Mutating a nanobody against an archaeal VapC9 protein

The target was the archaeal VapC9 PIN-like domain-containing protein: MEQSSKVAFDTNMLLNIARFNIDVFEETGKLLGKAEFVVPRQVIQELDKLSHNGPKTRKEANVAKILIEKRHVKIVENAEKGADEALRKMAPETIIATNDKELKNSVKKLNGKVLYLRQKKKLEIC

The starting nanobody, numbered sequentially along its chain, was: EVQLVESGGGLVQAGGSLRLSCVASGIILSKDLVAWYRQPPGNERDWVATIFGSTTDYADSVKGRFTVSRDNAKNTLYLQMNSLEPEDTATYYCWDNPNQIWGQGTLVTVSS

In silico complex, binder last:
Amino acid sequence: MEQSSKVAFDTNMLLNIARFNIDVFEETGKLLGKAEFVVPRQVIQELDKLSHNGPKTRKEANVAKILIEKRHVKIVENAEKGADEALRKMAPETIIATNDKELKNSVKKLNGKVLYLRQKKKLEIC
Amino acid sequence: EVQLVESGGGLVQAGGSLRLSCVASGIILSKDLVAWYRQPPGNERDWVATIFGSTTDYADSVKGRFTVSRDNAKNTLYLQMNSLEPEDTATYYCWDNPNQIWGQGTLVTVSS
């Protein structure tokens, strides 16, 4: 049937990789099976800005960028103004990985699925 | 028709230099993530160099010898290779992240 899931990640979910020592892409694959991972270019732009901030934020952003490159995570080009709107526009076809309450609510109103990090260590879908 | 076309490869003596080009057609080469890879004869494809946003990064084996750059007006990615060693012998490929495509490769042979 419908076999592979497409999952798009927001900036903070990617920063969680270093923050909580969790490979969110690996954990997503364990939860969903075959999955295509994507990131809107607006999220890449946010990571790039953060990689020029103070040492902690730079480390968090750089770890995320390294993993995106290593896994060949697809960067999705689009004409949206910001990351949240780009992510919202991918719902409901794409699962949105985020802990942002406002974005989660917007995705749920579109009958989309949200992947979120619970208790700093476990990904769940709602 | 979407493609990446590498050029600039050839036979060069150890210690020499080459500049590889990768021209994109049918797409605009990514401003976010583009990379060079290489495949030595009989081996797997290895990462060489990346432009990722405002940063560049290199495999340890090529740091200080190779420089990746781009010319957005020409829709072209470059790899300047200096102080070439026989171990650099490989087919070199460029890769564009948003389209998930590879070029056809250009062969570099470094003789001792």
């Amino acid at each position: 049937m419908e076999q592979s899931s497409k999952v798009a990640f927001d900036t903070n979910m990617l920063l969680n990789i270093a923050r909580f020592n969790i490979d969110v892409f690996e954990e997503t694959g364990k939860l969903l099976g075959k999955a295509e991972f994507v990131v809107p270019r607006q999220v890449i732009q946010e990571l790039d800005k953060l990689s020029h901030n103070g040492p902690k934020t730079r480390k968090e952003a750089n770890v995320a960028k390294i993993l995106i490159e290593k896994r060949h995570v697809k960067i999705v080009e689009n004409a949206e103004k910001g990351a949240d709107e780009a992510l919202r526009k991918m719902a409901p076809e794409t699962i949105i990985a985020t802990n942002d309450k406002e974005l989660k609510n917007s995705v749920k109103k579109l009958n989309g699925k949200v992947l979120y990090l619970r208790q700093k260590k476990k990904l769940e879908i709602c | 028709e979407v493609q990446l076309v590498e050029s600039g490869g050839g036979l060069v003596q150890a210690g020499g230099s080459l500049r590889l080009s990768c021209v994109a057609s049918g797409i605009i080469l990514s401003k976010d993530l583009v990379a060079w890879y290489r495949q030595p004869p009989g081996n797997e494809r290895d990462w060489v160099a990346t432009i990722f946003g405002s940063t560049t990064d290199y495999a340890d084996s090529v740091k200080g010898r190779f420089t990746v750059s781009r010319d957005n007006a020409k829709n072209t990615l470059y790899l300047q290779m200096n102080s070439l060693e026989p171990e650099d012998t490989a087919t070199y490929y460029c890769w564009d992240n948003p389209n998930q495509i590879w070029g056809q490769g250009t062969l570099v042979t470094v003789s001792s």

All structures and outcomes here were computed from models of the binding interface, and none was measured.

Under the first step, G53K+P98F, predicted affinity fell steeply. The binder's G53, in CDR2, had only grazed target D48, while P98, in CDR3, had rested against target E77. The variant could not be placed reliably on the target, so no new contacts explained the loss. The starting design remained the incumbent, the best design so far.

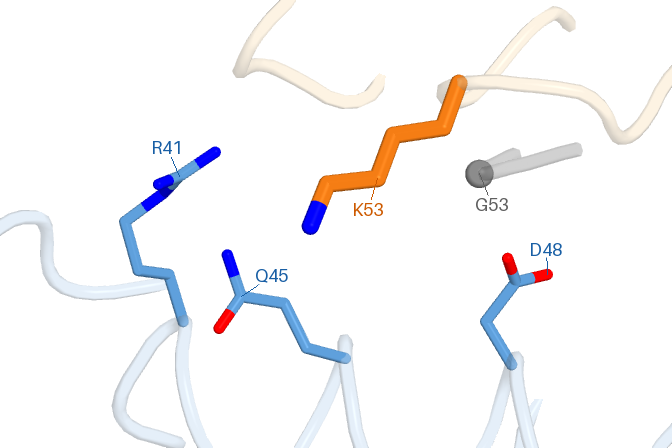
G53K overlaid on the earlier pose, with the old residue gray, the new one orange and target R41, Q45 and D48 blue. Only one of the repeated predictions is pictured each time, with dashes for its possible hydrogen bonds; some don't hold up in repeat predictions, and the text doesn't count them.

What G53Y+P98V produced was weaker predicted binding. The tyrosine packed against target Q45 and D48, and the valine kept the contact with target E77 while its backbone hydrogen-bonded to K74. However, binder S54 lost its hydrogen bond to target H52, so the new contacts may have come at a neighbor's expense.

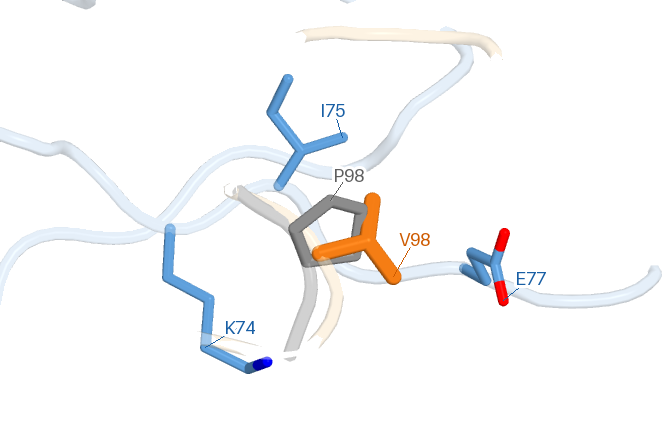
P98V with target K74, I75 and E77.

Relative to the incumbent, N97M+Q100D greatly lowered computed affinity. In CDR3, N97 had hydrogen-bonded to the target backbone at V73 and I75, and Q100 at H72. No dependable pose emerged. Methionine cannot reproduce an amide's hydrogen bonds, a plausible cost, though neither mutation was tested alone.

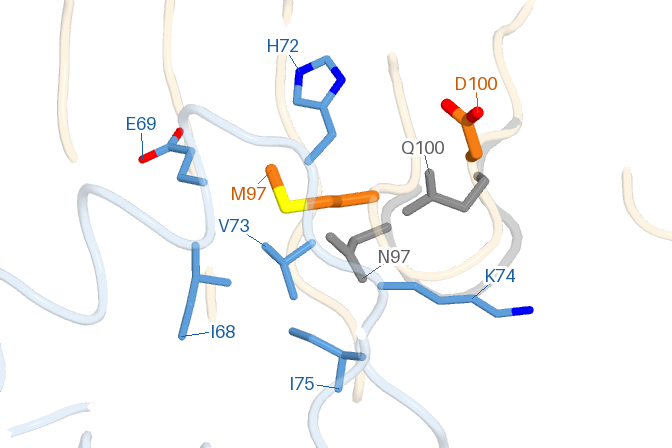
N97M+Q100D overlaid on the earlier pose, with target I68, E69, H72, V73, K74 and I75.

L33K seemed to diminish modelled affinity severely. The binder's L33, in CDR1, had lain against target E69 and I75. Lysine might look like a natural partner for that glutamate, but the variant had no convincing placement, suggesting that a nearby opposite charge was not enough.

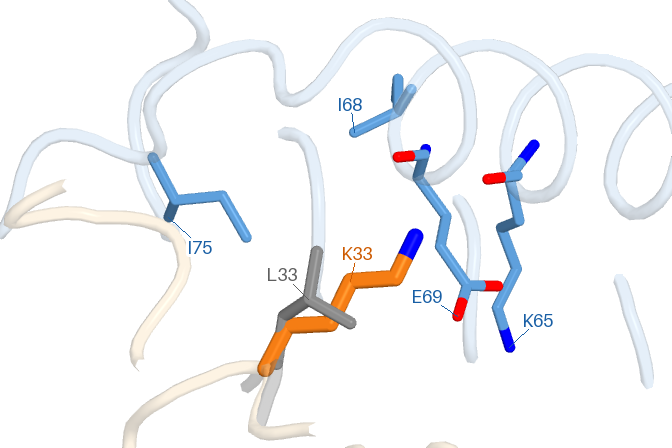
L33K overlaid on the earlier pose, with target K65, I68, E69 and I75.

For S30N+L33R, the prediction was strongly unfavorable. Binder position 30 gave up its faint contact with target E77. The arginine did form a salt bridge with target E69, but the pose shifted, and binder D32 lost its salt bridge to target R41 and its packing against R41 and I75. This was apparently a poor trade.

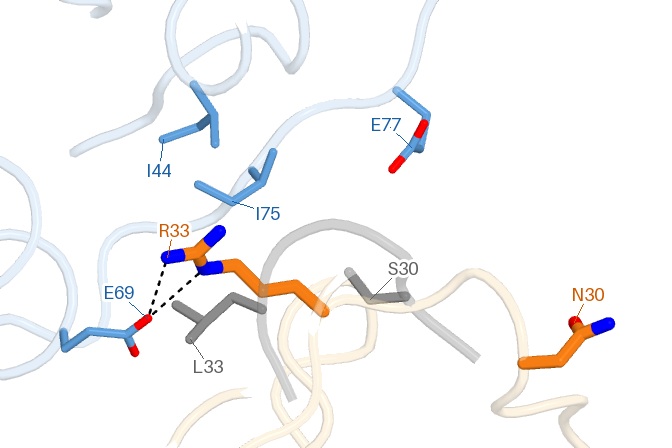
S30N+L33R with target I44, E69, I75 and E77.

Under F52M+G53L, predicted affinity rose, and the variant became the incumbent. In CDR2, M52 kept the phenylalanine's packing against target I44 and K65, though not its I68 contact or backbone hydrogen bond to K65. L53 reached target I44, Q45 and D48, plausibly covering helix surface that glycine had left open. Target E69 gained hydrogen bonds from the binder's framework Y37 and lost one from W47, while binder S54 lost its backbone bond to target D48. The credit belonged to the pair.

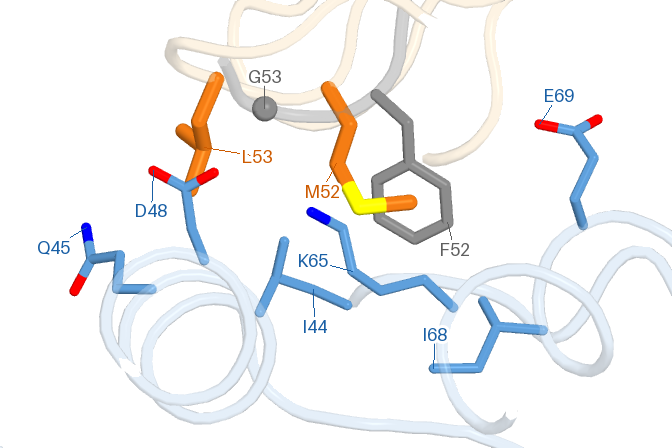
F52M+G53L with target I44, Q45, D48, K65, I68 and E69.

L33Q+W95L produced much weaker predicted binding. Binder L33 had contacted target E69 and I75, and W95, in CDR3, had leaned on target H72. Removing an aromatic ring from that histidine may have hurt, but with two mutations and no trustworthy pose, the cause stayed open.

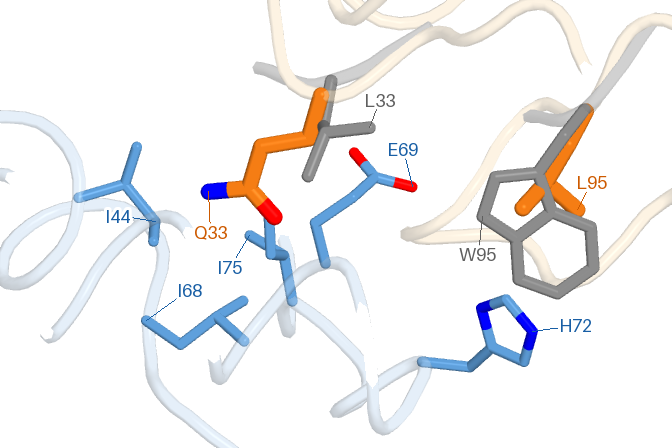
L33Q+W95L overlaid on the earlier pose, with target I44, I68, E69, H72 and I75.

With the incumbent as the baseline, L33M lowered expected affinity. Methionine touched target E69 and I75 just as leucine had, but binder W95 no longer packed against target H72. The longer side chain may have disturbed the fit nearby.

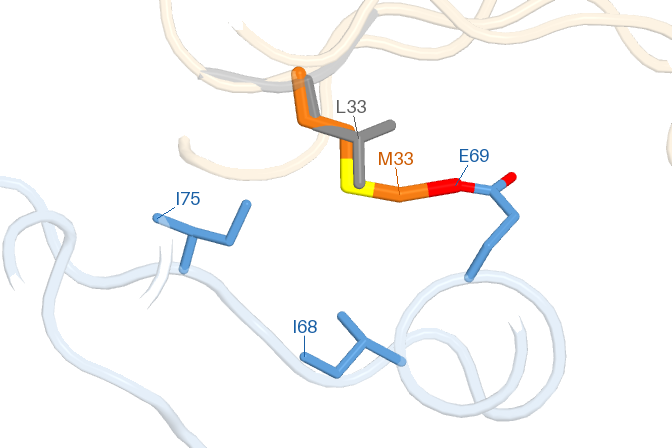
L33M with target I68, E69 and I75.

D32I+N97R appeared to cut computed affinity sharply. Binder D32, in CDR1, had been salt-bridged to target R41, and binder N97 had bonded to the target backbone at V73 and I75. The variant's position was uncertain, perhaps because two short polar anchors had been replaced at once.

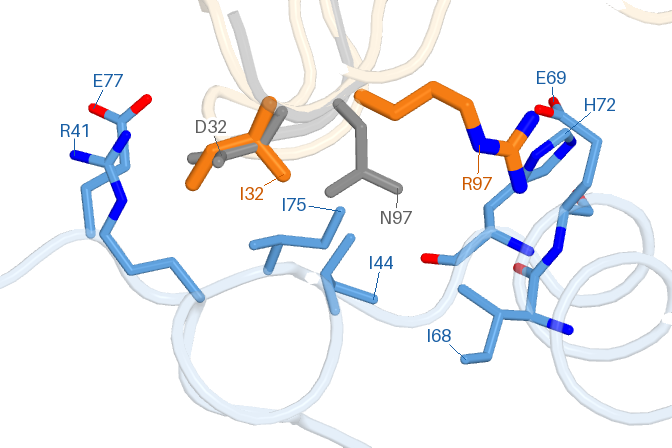
D32I+N97R overlaid on the earlier pose, with target R41, I44, I68, E69, H72, I75 and E77.

For L33S, the predicted effect was favorable, and it joined F52M+G53L in the incumbent. Serine only brushed target E69 and I75, where leucine had packed. Elsewhere, binder W47 gained packing against target I66, binder P98 reached target I75, and binder S54 recovered its backbone bond to target D48. Since every longer replacement had fared poorly, a small residue here probably let the surrounding surfaces settle together.

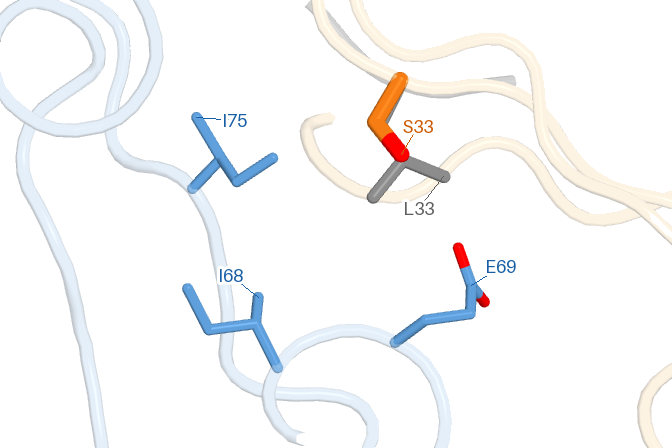
L33S with target I68, E69 and I75.

Under T50I, modelled affinity dropped a long way. The binder's T50, in CDR2, had both packed against target E69 and hydrogen-bonded to it, and isoleucine kept only the packing. That glutamate gained a hydrogen bond from binder W95 but lost its packing with W47. A nonpolar group was probably a poor substitute for a hydroxyl beside the carboxylate.

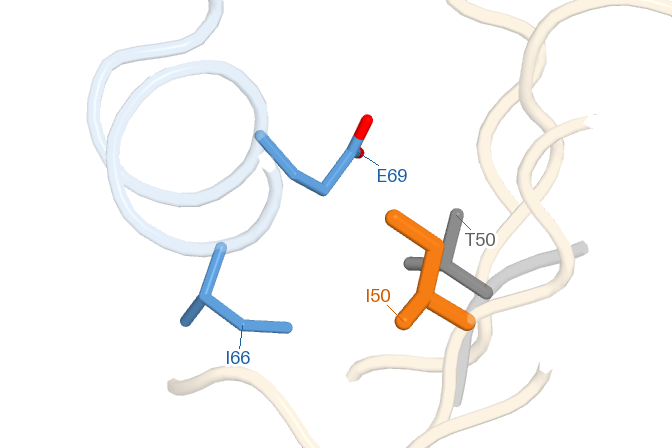
T50I with target I66 and E69.

What came of S54Y+Q100L was far weaker predicted binding. In CDR2, Y54 kept the backbone bond to target D48 but exchanged serine's side-chain hydrogen bonds to D48 and H52 for packing against D48, K49 and H52. Binder position 100 moved from target K74 to K81. The nanobody sat differently, suggesting that the pair did not suit the original arrangement.

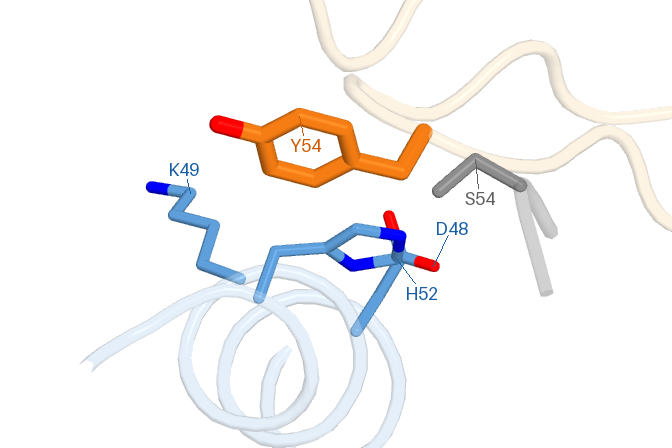
S54Y with target D48, K49 and H52.

Against the incumbent, D32R+D57G lowered predicted affinity drastically and left no reliable pose. Binder D57, in CDR2, had only skimmed target N62 and K65, whereas binder D32 had paired with target R41. Reversing that charge could have turned attraction into repulsion, outweighing any benefit near target E77, although the mutation was not isolated.

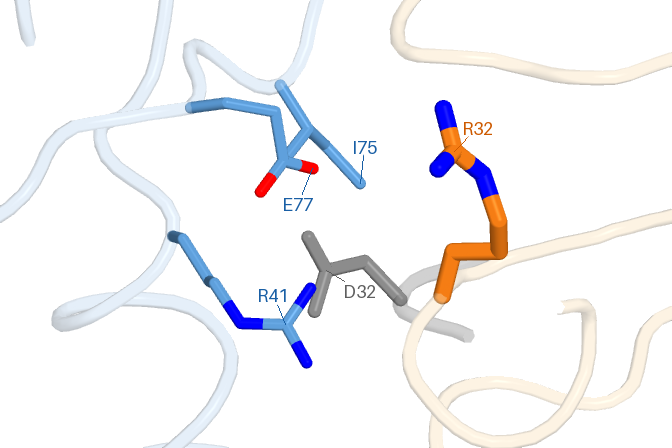
D32R with target R41, I75 and E77.

T50R seemed to reduce computed affinity. In place of threonine's hydrogen bond, arginine made a salt bridge with target E69. It also bonded to the backbone of target K65, but lay near that lysine's positive charge. Binder T55 gained a hydrogen bond to target D48, while binder S54 lost its backbone bond there and W47 lost packing against target I66 and K70. Bulk and repulsion may have outweighed the new bonds.

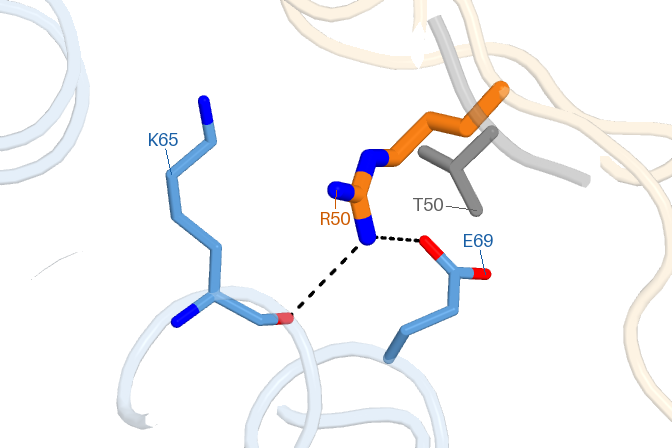
T50R with target K65 and E69.

For D32I alone, the prediction was highly unfavorable. Isoleucine scarcely reached target R41, so the salt bridge vanished, and binder T50 also lost its hydrogen bond to target E69. This suggested that the aspartate was worth keeping despite the like charge of target E77 nearby.

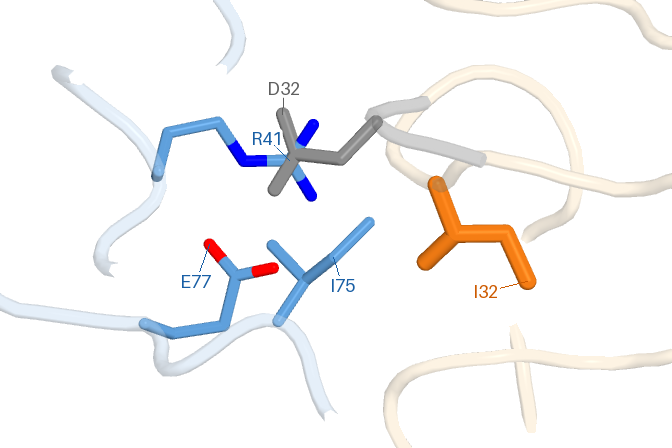
D32I with target R41, I75 and E77.

Under M52K+S54Y, expected affinity plunged. Binder M52 had packed against target I44 and K65, and binder S54 had bonded to target D48 and H52. The variant found no clear placement. A positive charge beside an isoleucine and a lysine could have been costly, as could losing serine's hydrogen bonds.

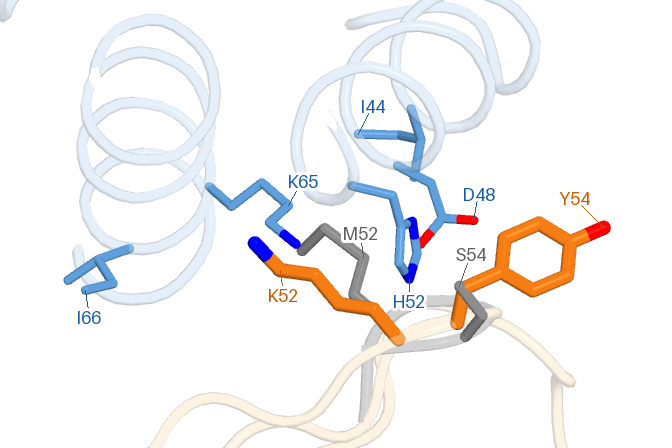
M52K+S54Y overlaid on the earlier pose, with target I44, D48, H52, K65 and I66.

L53I yielded much weaker modelled binding. Leucine had fitted against target I44, Q45 and D48, yet its isomer gave no credible pose, so contacts could not explain the drop. Isoleucine branches closer to the backbone, which this loop may not have tolerated.

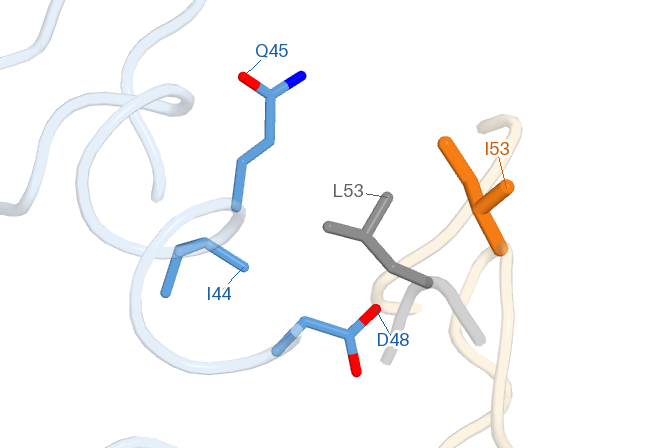
L53I overlaid on the earlier pose, with target I44, Q45 and D48.

Compared with the incumbent, P98G lowered predicted affinity. Proline had packed against target I75 and E77, whereas glycine made no lasting contact. Removing the ring probably cost that packing and may also have loosened CDR3.

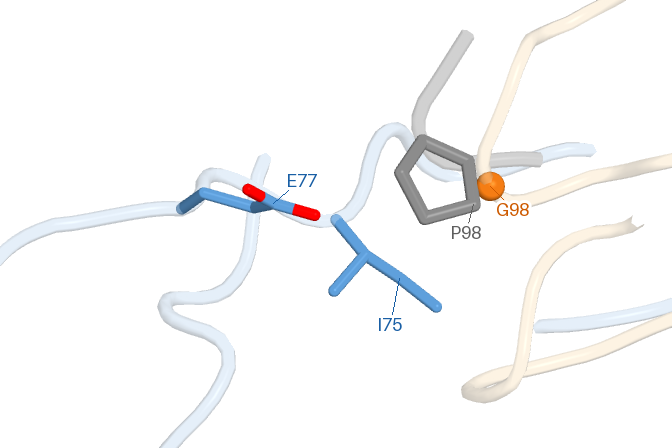
P98G with target I75 and E77.

The best design overall carried L33S+F52M+G53L, had a confidently modelled interface and was predicted to bind far better than the start: EVQLVESGGGLVQAGGSLRLSCVASGIILSKDSVAWYRQPPGNERDWVATIMLSTTDYADSVKGRFTVSRDNAKNTLYLQMNSLEPEDTATYYCWDNPNQIWGQGTLVTVSS

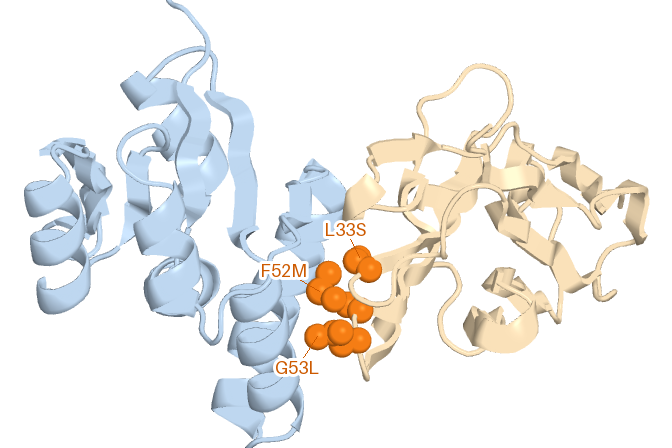
The final complex, with the target pale blue, the binder pale orange and the L33S+F52M+G53L side chains as orange spheres.

For this target, the predictions favored keeping compact polar partners on the binder: aspartate at 32 for target R41, threonine at 50 for target E69 and, judging from paired mutations only, serine at 54 for target D48 and H52 and asparagine at 97 for the target backbone at V73 and I75. They favored methionine and leucine together at binder positions 52 and 53, over the helix surface around target I44, along with a small serine at 33 and proline at 98. The binder's aromatic Y37, W47, W95 and W102 supplied packing around target E69 and H72, though none was tested alone.

The predictions disfavored long side chains at binder position 33, isoleucine at 53, and nonpolar or bulky replacements for the polar anchors. Even new salt bridges to target E69 came with weaker predicted binding when existing contacts were lost elsewhere.